A loop proline, lying between a helix and a strand, marks the binding site on the bacterial DNA-binding transcriptional regulator BolA. The binder is a nanobody that gathers aromatic side chains around this proline and lays its CDR3 along the strand. All structures and binding effects described here are predictions from computation, not laboratory measurements.

Target sequence: MMNDVQAELEARLIAALSPTELSVMDESHLHAGHVGARGGARHFAVRIVSLKFNGLTRMAQHRLVYAAMADLMPHPIHALRIESIATLV

Starting nanobody: QLQLVESGGGLVQPGGSLRLSCEASGFTSDFYVMYWYRQAPGKQRELVAFILDDGSTKYADSVKGRFTISRDNAKNTVYLQMNSLRPEDTAIYYCAKLYLEGDVLSSYWGKGTPVTVSS

A model of the two together, with the target as the first chain:
Amino acid sequence: MMNDVQAELEARLIAALSPTELSVMDESHLHAGHVGARGGARHFAVRIVSLKFNGLTRMAQHRLVYAAMADLMPHPIHALRIESIATLV
Amino acid sequence: QLQLVESGGGLVQPGGSLRLSCEASGFTSDFYVMYWYRQAPGKQRELVAFILDDGSTKYADSVKGRFTISRDNAKNTVYLQMNSLRPEDTAIYYCAKLYLEGDVLSSYWGKGTPVTVSS
Repeated sequence: MMNDVQAELEARLIAALSPTELSVMDESHLHAGHVGARGGARHFAVRIVSLKFNGLTRMAQHRLVYAAMADLMPHPIHALRIESIATLV
Repeated sequence: QLQLVESGGGLVQPGGSLRLSCEASGFTSDFYVMYWYRQAPGKQRELVAFILDDGSTKYADSVKGRFTISRDNAKNTVYLQMNSLRPEDTAIYYCAKLYLEGDVLSSYWGKGTPVTVSS
């Protein structure tokens, strides 16, 4: 069940933001020596493309992301790198 | 210096009340999420409540109807009003806060304030 947190994060983002592209990468192994990695805390990088970001500032796009998964932080997820991309051309 | 300082913990009888405070300092103005967690001896840290930047709240089932999270943005302080306390509420209570710098959303923890509910 080591991937339960990643699957839950993906499900939350899909449900809230209906992304056209979503990539979630577990980066916890890159931070194993950090205090935040102790106790099973996880680090993720997210790339997410969604129409819901259109017309929003970068800060507002990031708010939509963390609002979808706020109960997964600060534990089990300690940190989240966010690349949010609007789909409007 | 980024700091979270909890206060208001102590010893209280079952059925009593406590109000915890957590003052955040050194963070820039933001709409970040603030949390209360607790950790009983020999157990994992568990979420108690959180408050989003739009003011909406969520609670663990075990505390619904008894605990209330609130926030005073002007004082950068989050509160936990704990009513009808039970022995199972005995724990160290931790404040936590999310902080977004650039593209990275990171979590920060306070040192905790102990709460003991005992007759």

Numbering is sequential along each chain, not an antibody scheme. Residues belong to the nanobody unless identified as the target's or BolA's.

The first mutant is L52G/V104W/L105M/S107L. Originally, L52 grazes target A70, V104 lies against target R81, and L105 and S107 pair backbones with target L80 and H78 while covering target Y66, M73 and P74. The variant is predicted to be far less able to bind. It has no reliable placement on BolA, and no single swap can be blamed.

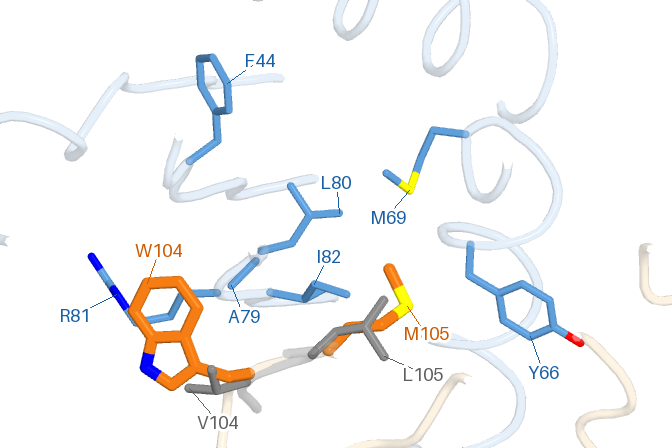
L105M and V104W near target Y66, L80 and R81, with old side chains gray, new ones orange and target residues blue. Throughout, dashed lines are the polar contacts of just the one model drawn; the text counts only contacts that most of the models share.

L98K/L100Y/D103E/S106M alters CDR3, where L98 touches target M73, L100 touches target H62, D103 forms a salt bridge with target R58, and S106 skims target H78 and A79. The computed outcome is a greatly destabilized complex with no dependable pose. Putting lysine's charge beside a methionine may contribute.

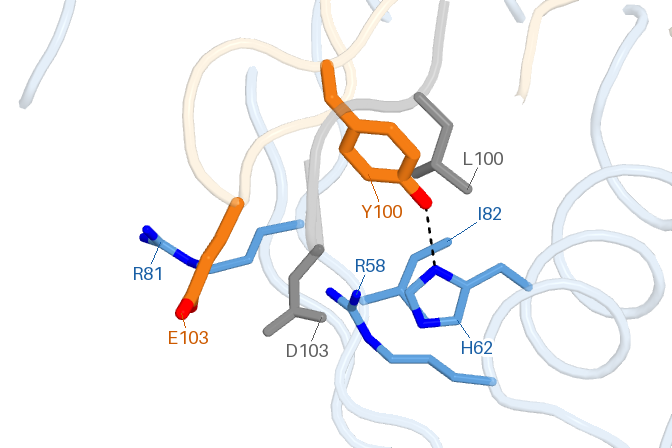
D103E and L100Y near target R58, H62 and I82.

S106T alone changes the serine that skims target H78 and A79. It is likely an improvement and becomes the running best. Threonine rests against target H78, probably helped by its extra methyl group and its preference for strand conformations.

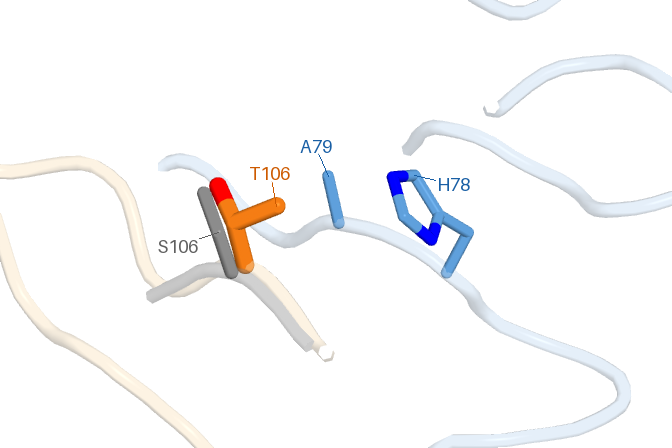
S106T beside target H78 and A79.

L52Y/V104N replaces a leucine now touching target Y66 and A67, and the valine against target R81. Predicted affinity is far lower than the running best's. Y52 keeps only target Y66, and N104 merely brushes target L80 and R81, suggesting poorer packing at either position or both.

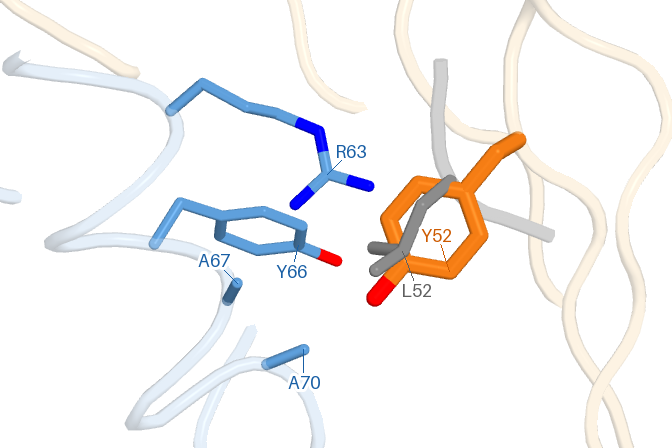
L52Y near target Y66, A67 and A70.

In Y35V/A96M, the original tyrosine touches target A70, M73 and P74, hydrogen-bonding to the backbone of the first two, while the alanine meets that proline. This mutant is expected to bind much less well. No convincing pose emerges, perhaps because the hydrogen bonds vanish or methionine crowds the proline.

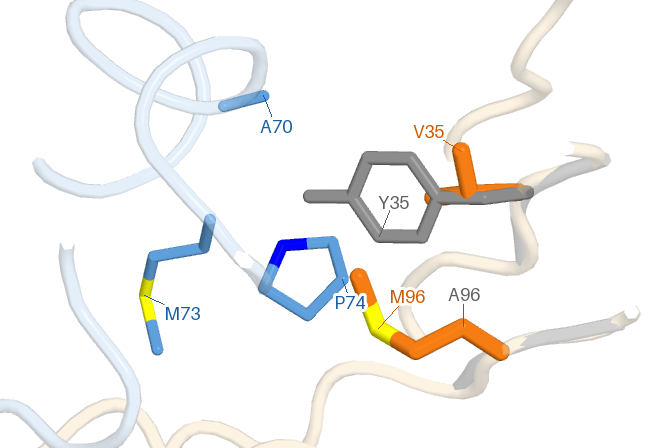
Y35V and A96M overlaid on the earlier pose, with target A70, M73 and P74.

Y35V by itself removes the same tyrosine while keeping A96. The modelled complex is strongly destabilized. Valine makes no lasting contact, and D53 loses its hydrogen bond to target Y66, although F31 and L47 pick up target M59 and D71. Valine is apparently too short, and it has no hydroxyl.

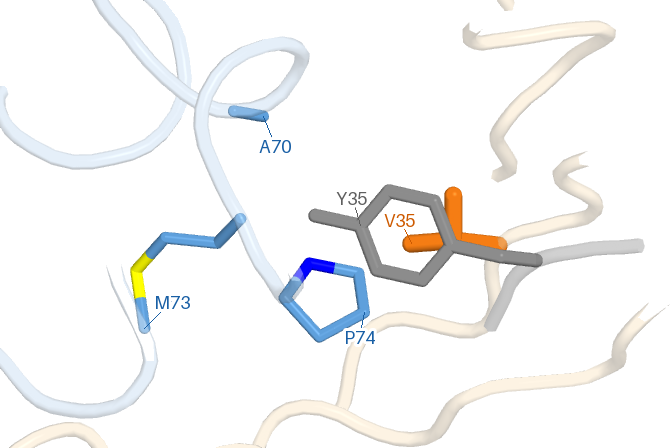
Y35V near target A70, M73 and P74.

L98W enlarges the leucine touching target M73. It is likely a major setback. Tryptophan reaches target Y66, A70 and M73, so lost contacts do not explain the result; its bulk may strain the fit.

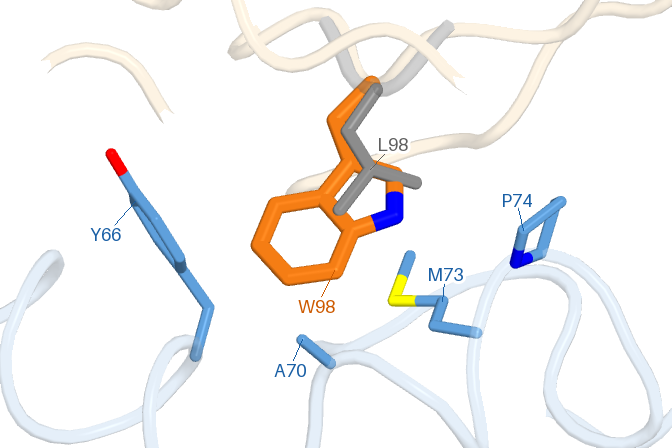
L98W near target Y66, A70, M73 and P74.

T28S trims a CDR1 residue with no persistent target contact. Predicted affinity is similar, and the swap is not kept. Serine also stays clear of BolA, and a new bond from G102's backbone to target R58 brings no evident benefit.

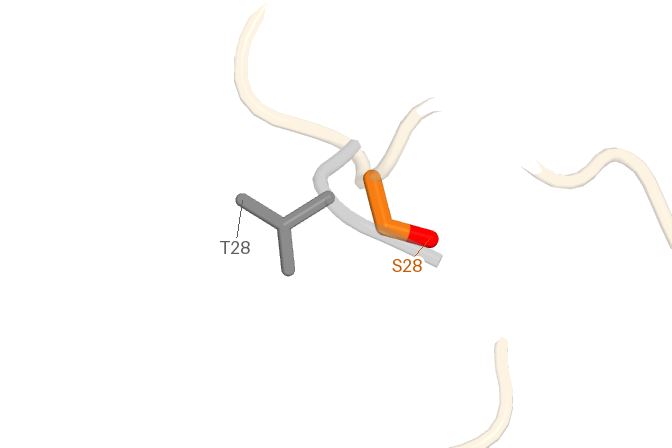
T28S, with no target residue close enough to draw.

D53S/D54L/A96L/L100F replaces D53, which salt-bridges target R63 and hydrogen-bonds to target Y66, along with its unengaged neighbor and the residues meeting target P74 and H62. The variant is predicted to be much less able to bind. Its placement is uncertain; losing the salt bridge and crowding the proline are both plausible causes.

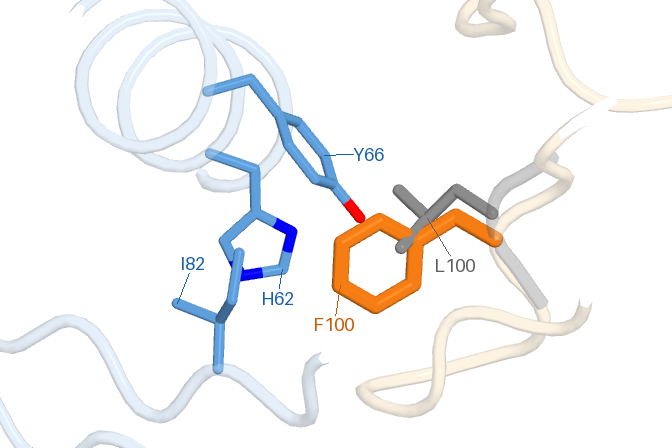
L100F near target H62, Y66 and I82.

V33G/L98I/G102N/V104E changes residues that respectively touch target Y66, touch target M73, graze target H62 and lie against target R81. The swaps are computed to stabilize the complex, and all enter the running best. I98 spans target Y66, M73 and P74, while G33 scarcely reaches that tyrosine. E104 lies against target A79 and R81, whose charge may suit it, though no salt bridge appears.

Meanwhile D30, F31 and Y32 engage target R63, as D53 loses its hydrogen bond to target Y66 and S107 loses its bond to the side chain of target H78. Glycine may let CDR1 settle closer, but no swap is tested separately.

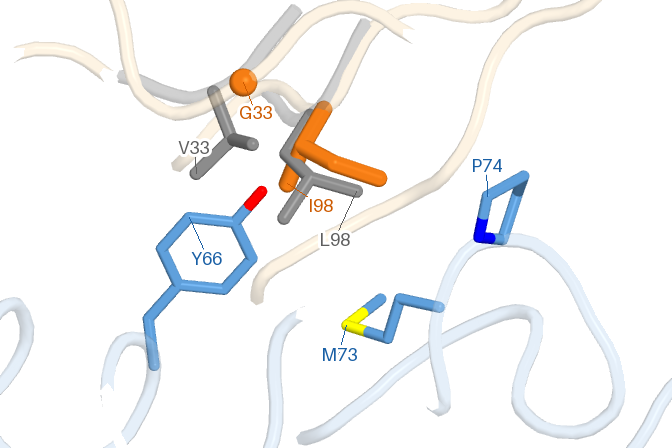
L98I and V33G near target Y66, M73 and P74.

S107I replaces a serine that touches target P74 and H78, bonding to the latter's backbone through both its own backbone and its hydroxyl. This is likely a severe setback. No trustworthy pose remains, suggesting that this spot needs the hydroxyl, a small side chain, or both.

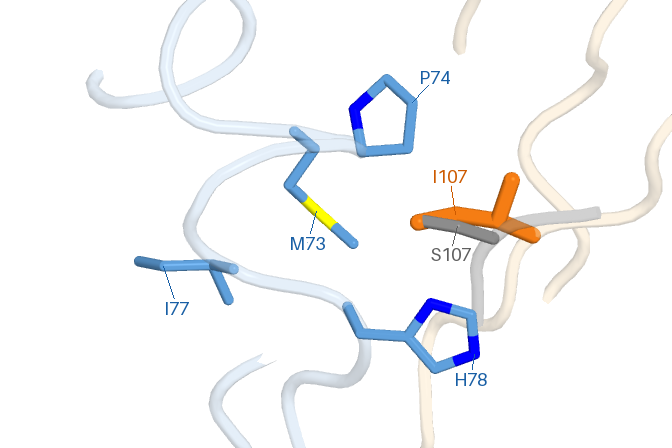
S107I near target M73, P74 and H78.

In D30L/D103N/L105R/S107H, the outgoing D30 salt-bridges target R63, while the others pair backbones with target I82, L80 and H78. L105 also nestles among target Y66, M73 and I82. Expected affinity is far lower, with no well-defined pose. Burying arginine in a hydrophobic patch could be costly, as could losing S107 again.

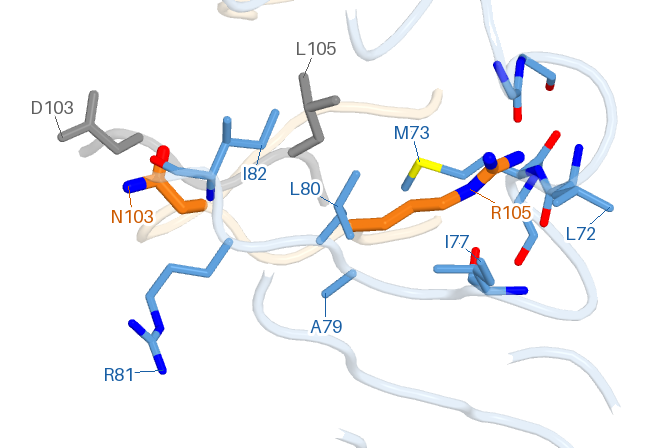
L105R and D103N overlaid on the earlier pose, with target M73, L80, R81 and I82.

L52I/L100Y changes one leucine against target Y66 and A70 and another that now only grazes target H62. The pair is predicted to leave the nanobody better able to bind, and both swaps are carried forward. I52 meets target Y66 and A67, F50 gains target A70, and Y100 both touches and hydrogen-bonds to target H62. These gains seem to outweigh losing D30's salt bridge and I98's contact with target P74.

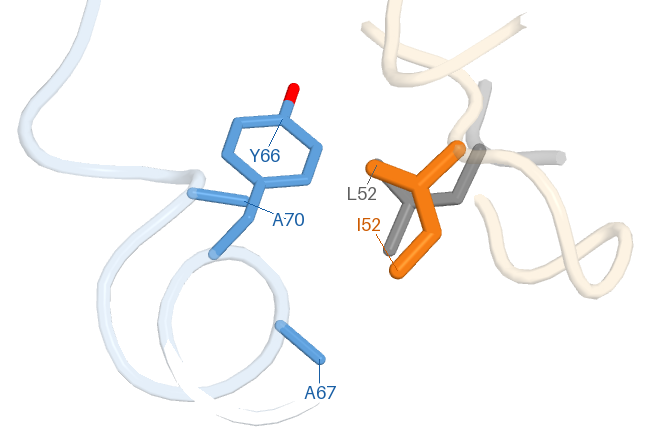
L52I near target Y66, A67 and A70.

G33V/I98L/Y100L/L105F restores three starting residues, at positions facing target Y66, M73 and H62, and enlarges the leucine among target Y66, M73 and I82. The modelled complex is much less stable. Each new side chain finds packing partners, with F105 adding target H62, but F31 and Y32 lose their hold on target R63, and Y32 leaves target Y66. Added bulk may push CDR1 off the helix.

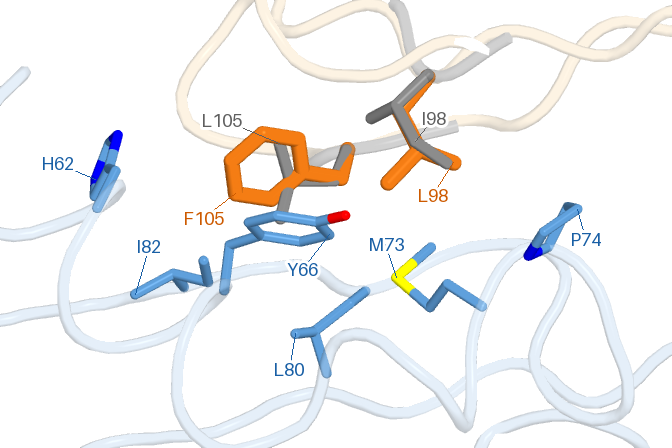
L105F and I98L near target H62, Y66, M73 and I82.

Y35I replaces the tyrosine against target A70, M73 and P74, which now hydrogen-bonds to target Y66 as well. It is likely a setback. Isoleucine retains only target P74, suggesting that hydrophobic contact cannot replace tyrosine's reach and hydroxyl.

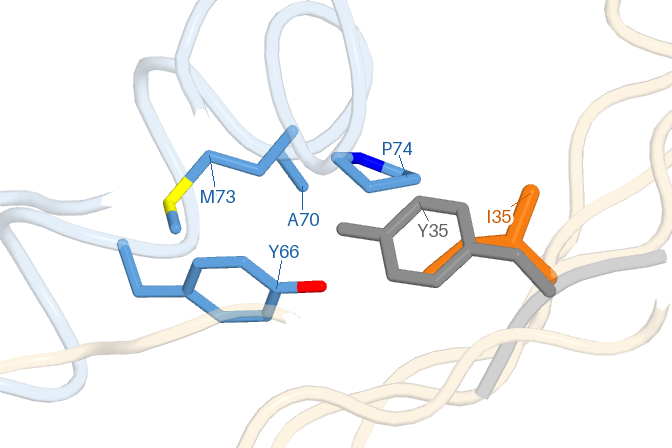
Y35I near target Y66, A70, M73 and P74.

Y32S/Y35W/Y100S/S107Y changes that same tyrosine, those against target R63 and H62, and the serine bonded to target H78. Computed affinity falls far below the running best's. No credible pose is found, possibly because positions 35 and 107 cannot accommodate the larger side chains.

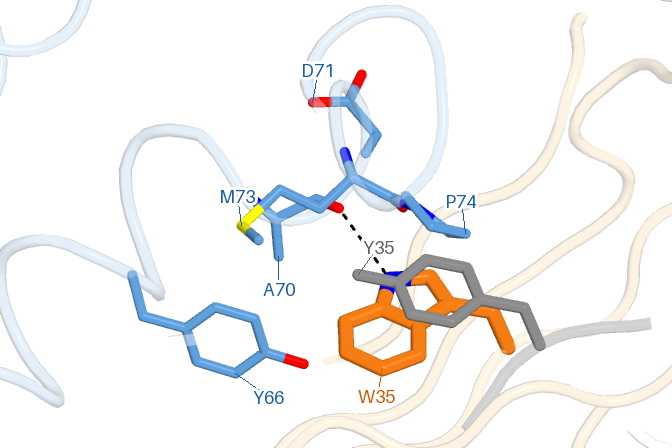
Y35W near target Y66, A70, M73 and P74.

F50Y/Y100S alters the ring against target A70 and D71 and the tyrosine bonded to target H62. The variant is expected to bind about equally well and is not adopted. Y50 keeps the same partners, while S100 loses contact and Y32 picks up target H62. Y100 thus seems dispensable, at least alongside Y50.

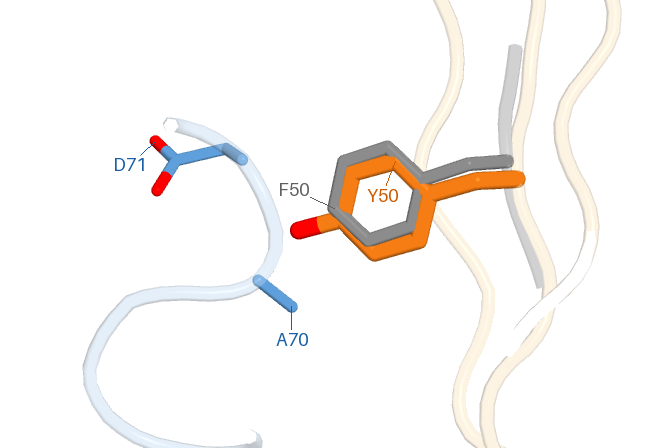
F50Y beside target A70 and D71.

The best design overall carries V33G/L52I/L98I/L100Y/G102N/V104E/S106T. It is predicted to bind far better than the start, with a confidently modelled interface.

Final nanobody: QLQLVESGGGLVQPGGSLRLSCEASGFTSDFYGMYWYRQAPGKQRELVAFIIDDGSTKYADSVKGRFTISRDNAKNTVYLQMNSLRPEDTAIYYCAKIYYENDELTSYWGKGTPVTVSS

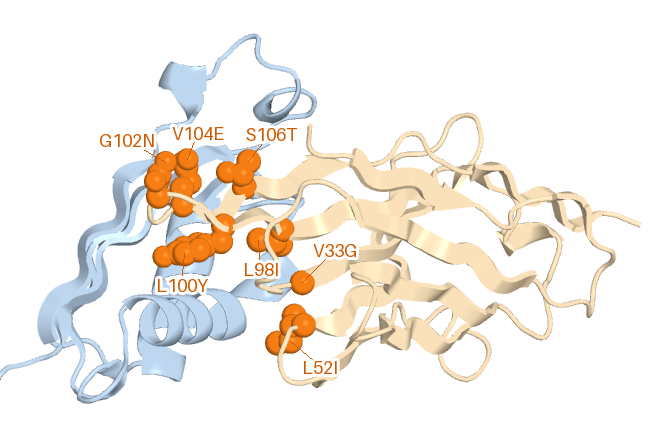
The final complex, with BolA pale blue, the nanobody pale orange and side chains that differ from the start as orange spheres.

The predictions favor a binder that pairs backbones with BolA's H78, L80 and I82 through positions 107, 105 and 103, with a small serine at 107 and threonine at 106. Tyrosine at 35 reaches the backbone of target A70 and M73 and joins Y37, A96 and W109 around target P74. Medium aliphatic side chains at 52, 98 and 105 appear to suit the patch around target Y66. At the edges, D53 and D103 complement target R63 and R58, and the nanobody's K58 complements target D71. Glycine at 33 may help CDR1 approach target R63, though the evidence comes only from combined swaps.

The clearest things to avoid are valine or isoleucine at 35, isoleucine at 107 and tryptophan at 98, each predicted to weaken binding on its own. Around target Y66 and M73, the predictions favor a snug side chain over a larger one that touches more.